Target, a DUF4242 domain-containing protein from Actinomadura: MPRYLVQRNFADGLFIPVDADGAKACLDVVEENAKHGVTWVHSYVSPDKSVSYCIYDGPSPAAIREAAQAANLPADQITEVSVLDPYFYH

Starting minibinder, 71 residues: DFLVIEPRLDYKGNLYMVFTDYEPSDDPYYWDVKIVAYDKNAEFVGERVATVSKRNAYDAVDDIIDEIINQ

This is the structural model for those sequences.
């Protein structure tokens, strides 16, 4: 399945507490993504919370955008990427 | 430093939300990690916090998840 880098810009900052409430919000995103055939791999959130770089597996950029819209998340740039894994040859 | 958020799903349908580097650290070789677990019915199972070596972080996270499910 193709892998995508999704850049999300948050004008007012992404508020996600690192606790059970924030984790529940993330669970809801995971469940919404599954309805669109996409899999959230992981995300990197900038220290000021103004941008996230989210790694997704999905069938197309359109599926990524549909999932983002349903989850009320921005998808400002979607770029197909290849995995470079140092363990690939093992 | 960037907050890293990773969902992990096990074969039973439990979801583990892994938060790495969620607080500033004075030690460049270590991360603070928090893992929050939910079962297949979205019910809270447990939570763990740890400070882990960056070199061993993936194995350490796996060990923490095993501790949560074996309680």
């Amino acid at each position: 399945m193709p892998r995508y880098l999704v850049q999300r810009n948050f004008a007012d900052g992404l508020f996600i507490p690192v606790d059970a409430d924030g984790a529940k919000a993330c669970l809801d995103v995971v469940e919404e993504n599954a309805k669109h055939g996409v899999t959230w791999v992981h995300s990197y959130v900038s220290p000021d919370k103004s941008v996230s770089y989210c790694i997704y597996d999905g069938p197309s950029p359109a599926a990524i955008r549909e999932a983002a819209q349903a989850a009320n998340l921005p998808a400002d740039q979607i770029t197909e990427v290849s995995v470079l894994d140092p363990y690939f040859y093992h | 430093d960037f907050l890293v958020i990773e969902p992990r799903l096990d074969y039973k349908g439990n979801l583990y939300m892994v938060f790495t580097d969620y607080e500033p650290s004075d030690d460049p070789y270590y991360w603070d990690v928090k893992i929050v677990a939910y079962d297949k019915n979205a019910e809270f199972v447990g939570e763990r916090v740890a400070t882990v070596s960056k070199r061993n972080a993936y194995d350490a996270v796996d060990d923490i998840i095993d501790e949560i499910i074996n309680q």

The site on the target comprised a loop (Ile16 to Asp19), a helix (Ala20 to Val30) and a strand (Trp40 to Val45), with Pro47 just beyond. The binder's first strand made backbone hydrogen bonds with target Ser43 and Val45, while its second and third strands laid side chains against the helix and loop.

All structures and outcomes here were computed by structure prediction, and none was measured in the lab. Each mutant of the binder was built on, and compared with, the best design up to that point, called the parent sequence.

## F2N + P7M

In the binder's first strand, Phe2 lay against target Tyr44 to Pro47 and Tyr53, and Pro7 against Val30 and Trp40. Engineered into the parent sequence, F2N + P7M loosened predicted binding. Asn2 only grazed target Pro47, and Met7 kept Val30 but lost Trp40. Reduced nonpolar packing at either end of the strand could explain the decline.

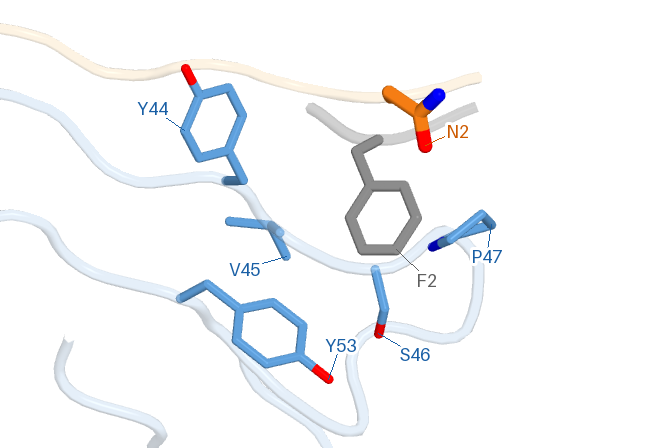
F2N beside target Tyr44, Pro47 and Tyr53, with the old side chain in gray, the new one in orange and target residues in blue. Each close-up shows one of several predicted models, with close polar atoms joined by dashes; the text goes by what most predictions agree on, which may be fewer bonds.

## F2D + M17K

Binder Phe2 covered the target around Tyr44, and Met17, in the second strand, reached target Ala23, Cys26 and Trp40. F2D + M17K was predicted to strongly disfavor complex formation. The mutant could not be placed reliably on the target. Both substitutions brought charge to largely nonpolar surfaces, where shedding water would probably be costly.

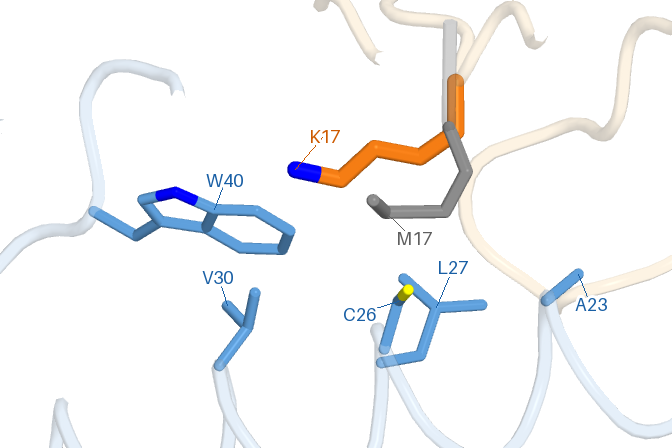
M17K with target Ala23, Cys26 and Trp40.

## I5Y + P7R

Binder Ile5 touched target Trp40 and paired with the Ser43 backbone, while Pro7 met target Val30 and Trp40. In the prediction, the I5Y + P7R form performed on a par with the parent sequence, which was retained. Both new residues preserved those contacts. Tyr5 added packing with target Ile16 and Val45 and a hydrogen bond to the Ile16 backbone, and Arg7 paired its backbone with target Val41. Binder Phe2 lost target Val45 to Pro47, perhaps offsetting the gains.

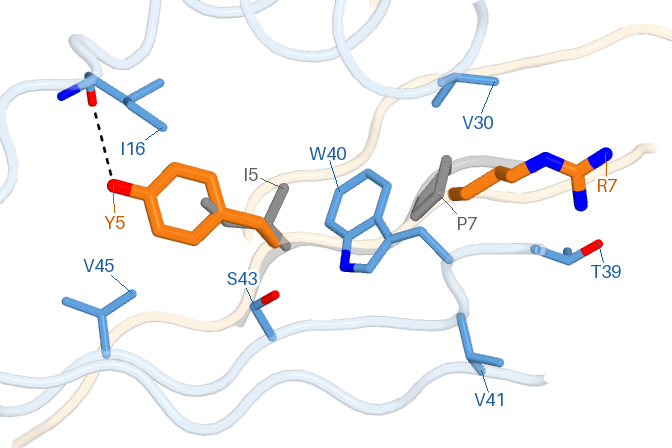
I5Y + P7R with target Ile16, Val30, Trp40, Val41 and Ser43.

## M17I + A42Y

Binder Met17 sat among target Ala23, Cys26 and Trp40, whereas Ala42, in a binder loop, scarcely reached target Lys24, Leu27 and Glu31. The M17I + A42Y change seemed to help predicted binding, and this mutant became the parent sequence. Ile17 held target Ala23 and Cys26, Tyr42 rested on target Glu31, and binder Phe44 gained target Ala20. A less flexible hydrophobe at 17 or a longer reach from 42 may have been responsible.

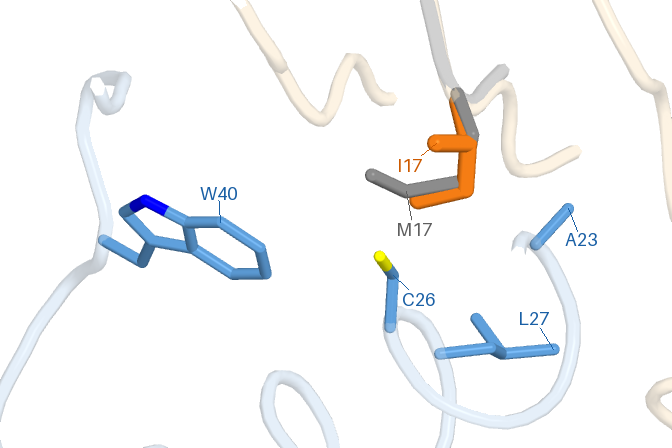
M17I with target Ala23, Cys26, Leu27 and Trp40.

## F19Y + Y38N

Binder Phe19, in the second strand, touched target Val18 and Ala23. Tyr38, in the third, lay over target Ala23, Lys24 and Leu27 and hydrogen-bonded to the backbone of Ala20 and Lys24. Introduced into the parent sequence, F19Y + Y38N greatly loosened predicted binding. No dependable model of the complex emerged. Removing a ring from the helix face and adding a hydroxyl in nonpolar surroundings were both plausible causes.

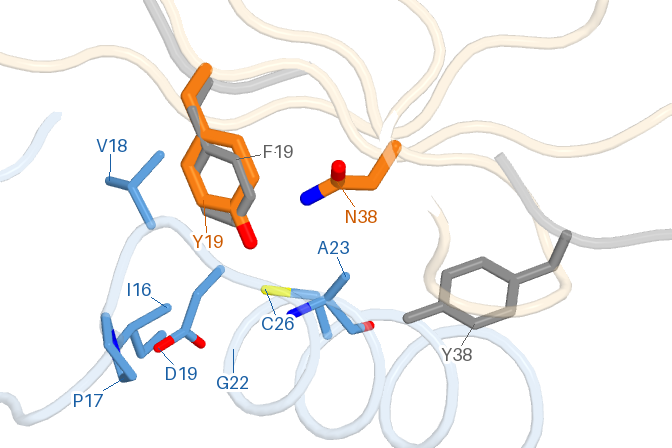
F19Y + Y38N with target Ile16 to Asp19, Gly22, Ala23 and Cys26.

## I5Q + Y38M

Binder Ile5 met target Trp40 and Ser43, and Tyr38 covered the target helix. I5Q + Y38M likely disfavored complex formation, by a large computed margin. The binding geometry was too uncertain to assign contacts. A polar amide beside target Trp40, a flexible chain replacing the ring at 38, or both may have undermined the packing.

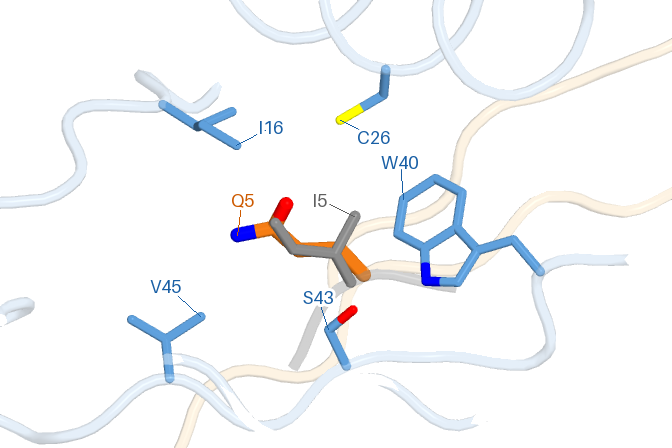
I5Q with target Ile16, Cys26, Trp40, Ser43 and Val45.

## I17V + Y38G

Both binder residues faced the target helix, Ile17 at Ala23 and Cys26, and Tyr38 from Ala20 to Leu27. As modelled, the I17V + Y38G form performed worse than the parent sequence. The binder shifted: Val17 met target Cys26 and Leu27, Gly38 made no lasting contact, and Phe2 left target Val45 to Pro47. Shrinking both side chains probably removed support that the shift could not restore.

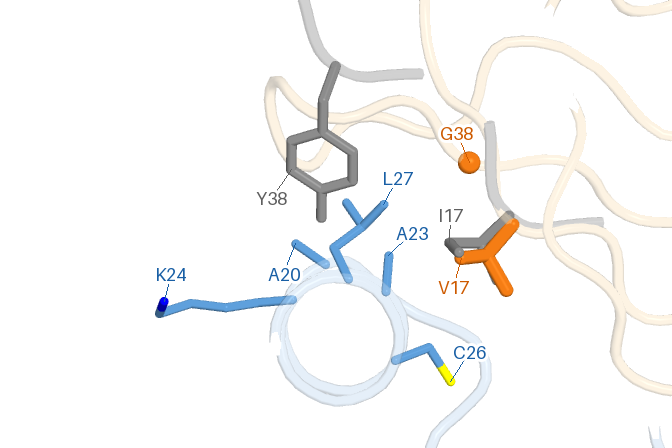
I17V + Y38G with target Ala20, Ala23, Lys24, Cys26 and Leu27.

## D1S + Y38F

Asp1, at the binder's N terminus, only brushed target Val45 and Pro47, while Tyr38 both packed against and hydrogen-bonded to the target helix. The D1S + Y38F change appeared to help in the prediction and was carried forward. Ser1 remained marginal, and Phe38 kept target Ala23, Lys24 and Leu27 without the hydrogen bonds. This suggested that the ring mattered more than its hydroxyl, although the gain could also have come from removing the charge of Asp1.

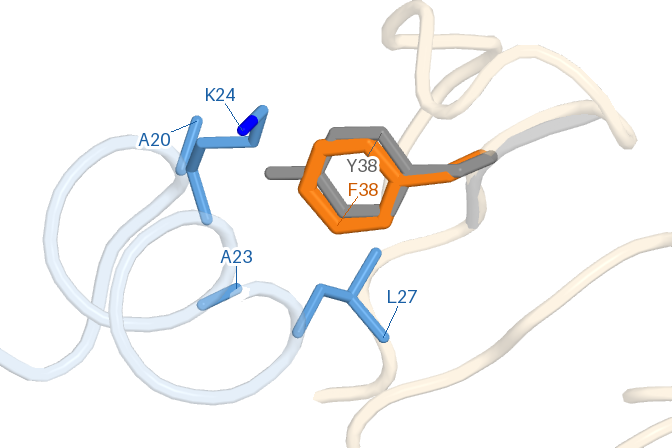
Y38F with target Ala20, Ala23, Lys24 and Leu27.

## F2E + L3I

Binder Phe2 lay along target Tyr44 to Pro47, and Leu3 touched target Val18 and Val45, pairing with the latter's backbone. Built into the parent sequence, F2E + L3I weakened predicted binding. Glu2 retained only target Pro47. Ile3 kept the backbone bond but exchanged both valines for target Lys49. Strand pairing apparently could not make up for the lost hydrophobic contact.

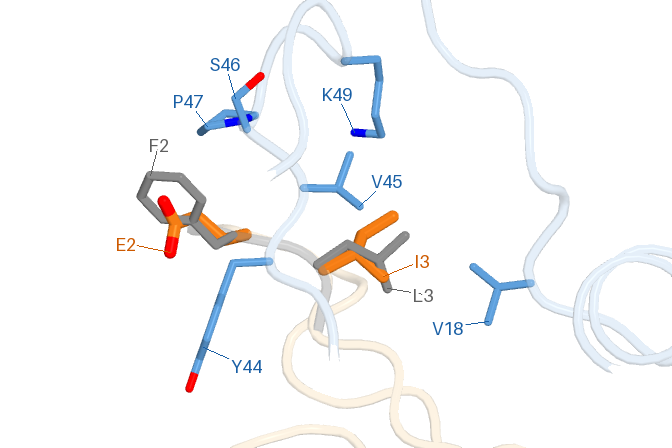
F2E + L3I with target Val18, Tyr44, Val45, Pro47 and Lys49.

## L3I + F38L

Binder Leu3 contacted target Val18 and Val45, and Phe38 covered target Ala23, Lys24 and Leu27. L3I + F38L was predicted to disfavor complex formation. Leu38 reached the same helix residues, but Ile3 kept only its backbone bond, and binder Ile5 and Phe19 lost target Cys26 and Ala23, respectively. Branching next to the backbone may have fitted poorly at 3, or leucine may have covered the helix less well than a ring.

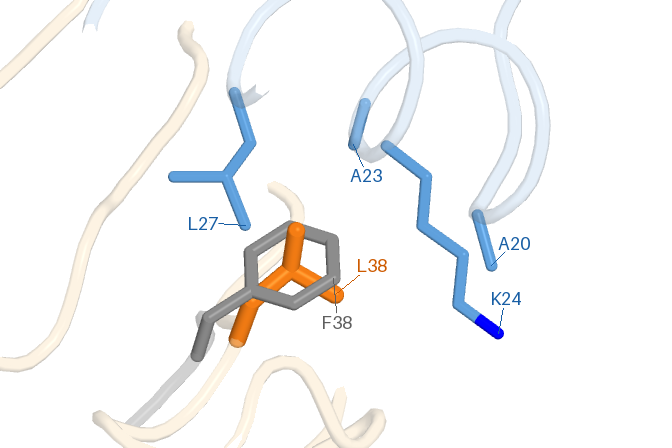
F38L with target Ala20, Ala23, Lys24 and Leu27.

## L15V + Y22Q

In the binder's second strand, Leu15 touched target Leu27, and Tyr22 touched target Val18. The L15V + Y22Q form was computed to perform about as well as the parent sequence and was not adopted. Val15 still reached target Leu27, while Gln22 had no persistent contact. Binder Phe19 gained target Ile16 and Cys26, and binder Val36 gained target Val18, possibly compensating for losses at 22 and at Phe2.

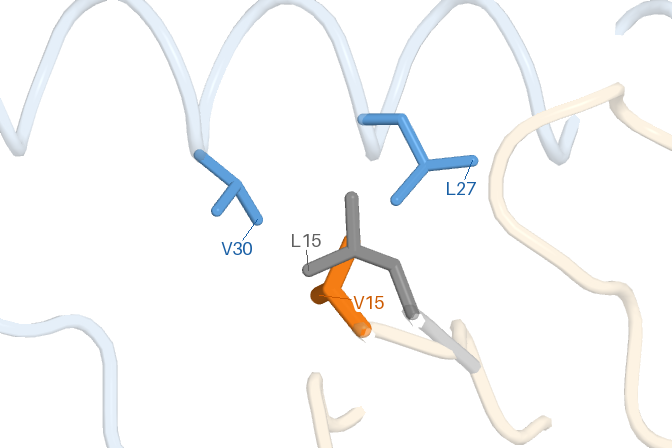
L15V with target Leu27 and Val30.

## L15Q + A60G

Binder Leu15 rested on target Leu27, whereas Ala60, in the binder's helix, had no stable contact with the target. The L15Q + A60G change seemed to help modelled binding, and the mutant became the parent sequence. Gln15 kept target Leu27, and Gly60 remained out of contact. Binder Ile17 gained target Trp40, and Phe19 gained target Ile16 and Cys26, while Phe2 and Leu3 lost some packing. Contacts at the substituted positions did not explain the improvement.

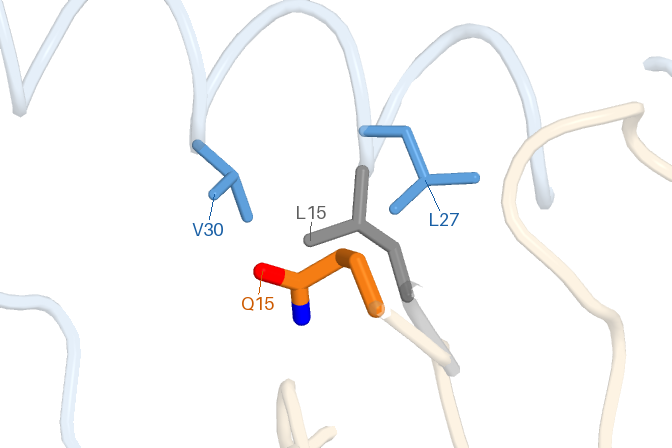
L15Q with target Leu27 and Val30.

## P7V + Y42G

Binder Pro7 touched target Val30 and Trp40, and Tyr42 by now lay across target Ala20, Ala23, Lys24 and Leu27. Engineered into the parent sequence, P7V + Y42G sharply loosened predicted binding. Val7 lost target Val30 but paired with the Val41 backbone, and Gly42 hardly reached the helix. Losing the ring's broad coverage was a likely cause, though its effect was not separated from that of P7V.

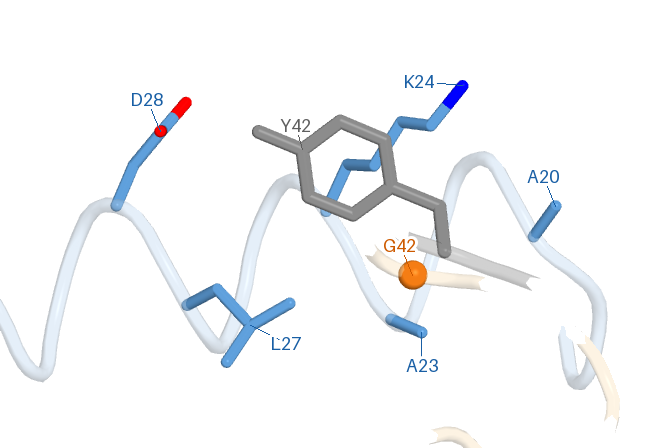
Y42G with target Ala20, Ala23, Lys24 and Leu27.

## F19I + D39I

Binder Phe19 bridged the target's loop and helix through Ile16, Val18, Ala23 and Cys26, while Asp39, in the third strand, only skimmed target Leu27. F19I + D39I was expected to disfavor complex formation heavily. Ile19 retained just target Val18, and Ile39 stayed peripheral. A new hydrogen bond from binder Asp59 to target Tyr87 did not rescue the mutant. Isoleucine was probably too short to span the space the ring had filled.

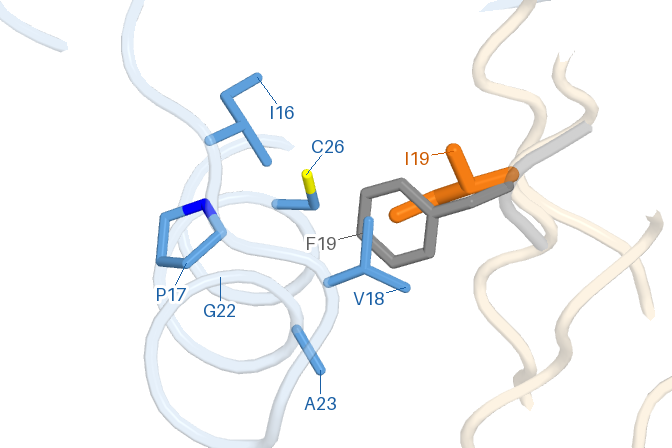
F19I with target Ile16, Val18, Ala23 and Cys26.

## F19Y + Y42F

Binder Phe19 sat between the target's loop and helix, and Tyr42 lay along that helix. In the prediction, the F19Y + Y42F form performed worse than the parent sequence. Phe42 kept the same partners. Tyr19 hydrogen-bonded to the backbone of target Pro17 and Gly22 but lost Ala23 and Cys26, and binder Ile17 lost target Ala23 and Trp40. Accommodating the hydroxyl at 19 may have cost more in packing than the new bonds returned.

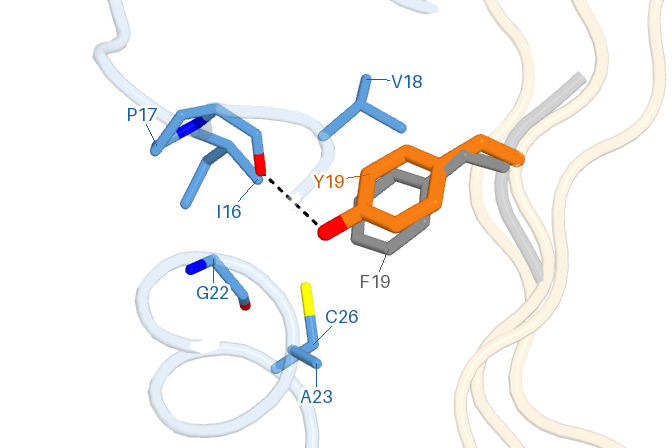
F19Y with target Ile16, Pro17, Val18, Gly22, Ala23 and Cys26.

## Q15Y + Y42I

Binder Gln15 touched target Leu27, and Tyr42 covered target Ala20, Ala23, Lys24 and Leu27. The Q15Y + Y42I change seemed to hurt predicted binding badly. Tyr15 moved to target Val30, and Ile42 held only target Ala20 and Lys24, so both positions gave up Leu27. Binder Ile17 also lost target Ala23 and Trp40. Thinner coverage of the helix plausibly accounted for the drop.

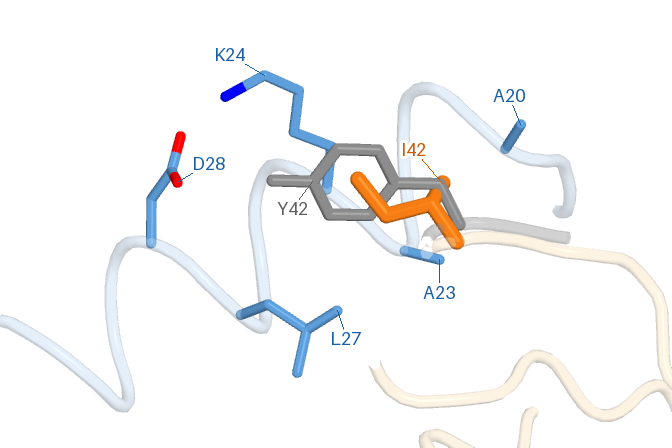
Y42I with target Ala20, Ala23, Lys24 and Leu27.

## L3I + F19D

Binder Leu3 paired with the backbone of target Val45, and Phe19 nestled among target Ile16, Val18, Ala23 and Cys26. Placed in the parent sequence, L3I + F19D greatly weakened computed binding. Ile3 preserved the backbone bond, but Asp19 touched only target Val18, and binder Ile17 again lost target Ala23 and Trp40. A short, charged side chain was presumably a poor match for the nonpolar patch facing position 19.

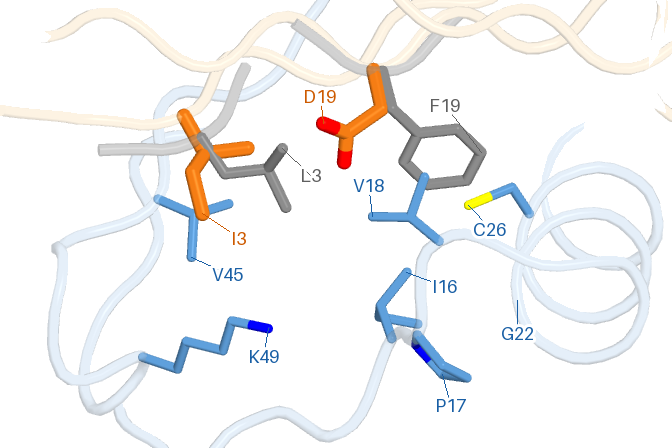
L3I + F19D with target Ile16, Val18, Cys26, Val45 and Lys49.

## V4I + I17K

Binder Val4, in the first strand, touched target Tyr44, and Ile17 sat among target Ala23, Cys26, Leu27 and Trp40. V4I + I17K was predicted to disfavor complex formation severely. No trustworthy binding geometry was obtained. Burying a charge at 17 seemed a likelier cause than the conservative change at 4, in keeping with the earlier mutant carrying M17K, although lysine was never tested alone.

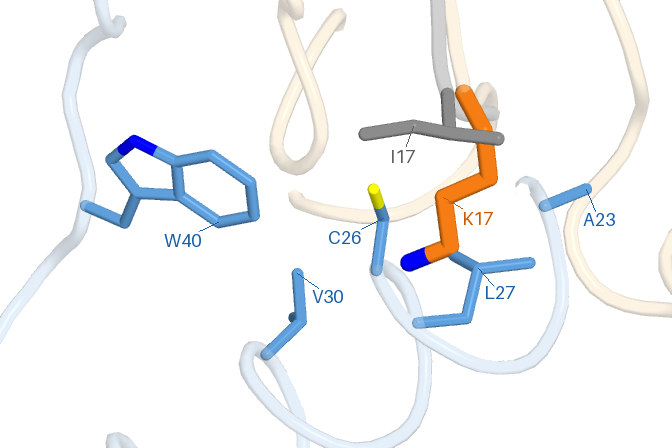
I17K laid onto the parent sequence's pose, with target Ala23, Cys26, Leu27 and Trp40.

## Resulting design and target preferences

The best design overall was the L15Q + A60G mutant: SFLVIEPRLDYKGNQYIVFTDYEPSDDPYYWDVKIVAFDKNYEFVGERVATVSKRNAYDGVDDIIDEIINQ

It carried D1S + L15Q + M17I + Y38F + A42Y + A60G relative to the start. Its predicted binding was far better, and its interface was modelled with confidence.

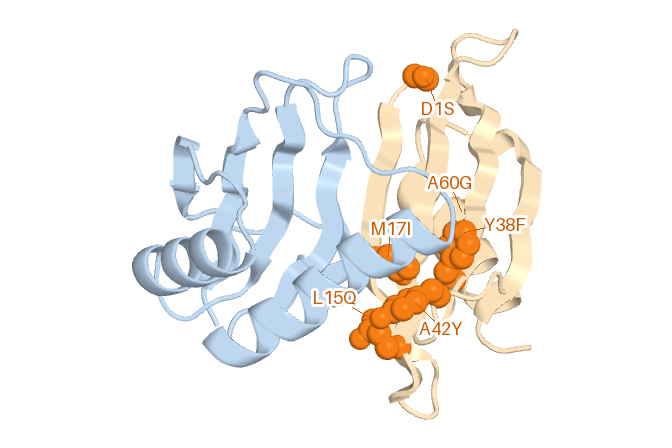
The final complex, with the target in pale blue, the binder in pale orange and side chains that differ from the start as orange spheres.

Because substitutions came in pairs, preferences at single positions remained inferences. The predictions favored a binder strand paired through positions 3 and 5 with the backbone of target Val45 and Ser43. Along it they favored phenylalanine at 2, leucine at 3 and a sizeable hydrophobic side chain at 5, where tyrosine was tolerated alongside arginine at 7.

Over the target's helix and loop, they favored broad nonpolar coverage: isoleucine at binder position 17 against Cys26 and Trp40, phenylalanine at 19 between loop and helix, and aromatic rings at 38 and 42, best as Phe38 and Tyr42. Position 15 accepted leucine, valine or glutamine, each touching target Leu27.

The predictions argued against charged or small polar residues at 2, 17 and 19, isoleucine at 3, glutamine at 5, and loss of the rings at 19, 38 or 42. Extra hydrogen bonds brought no predicted gain where packing was lost at the same time.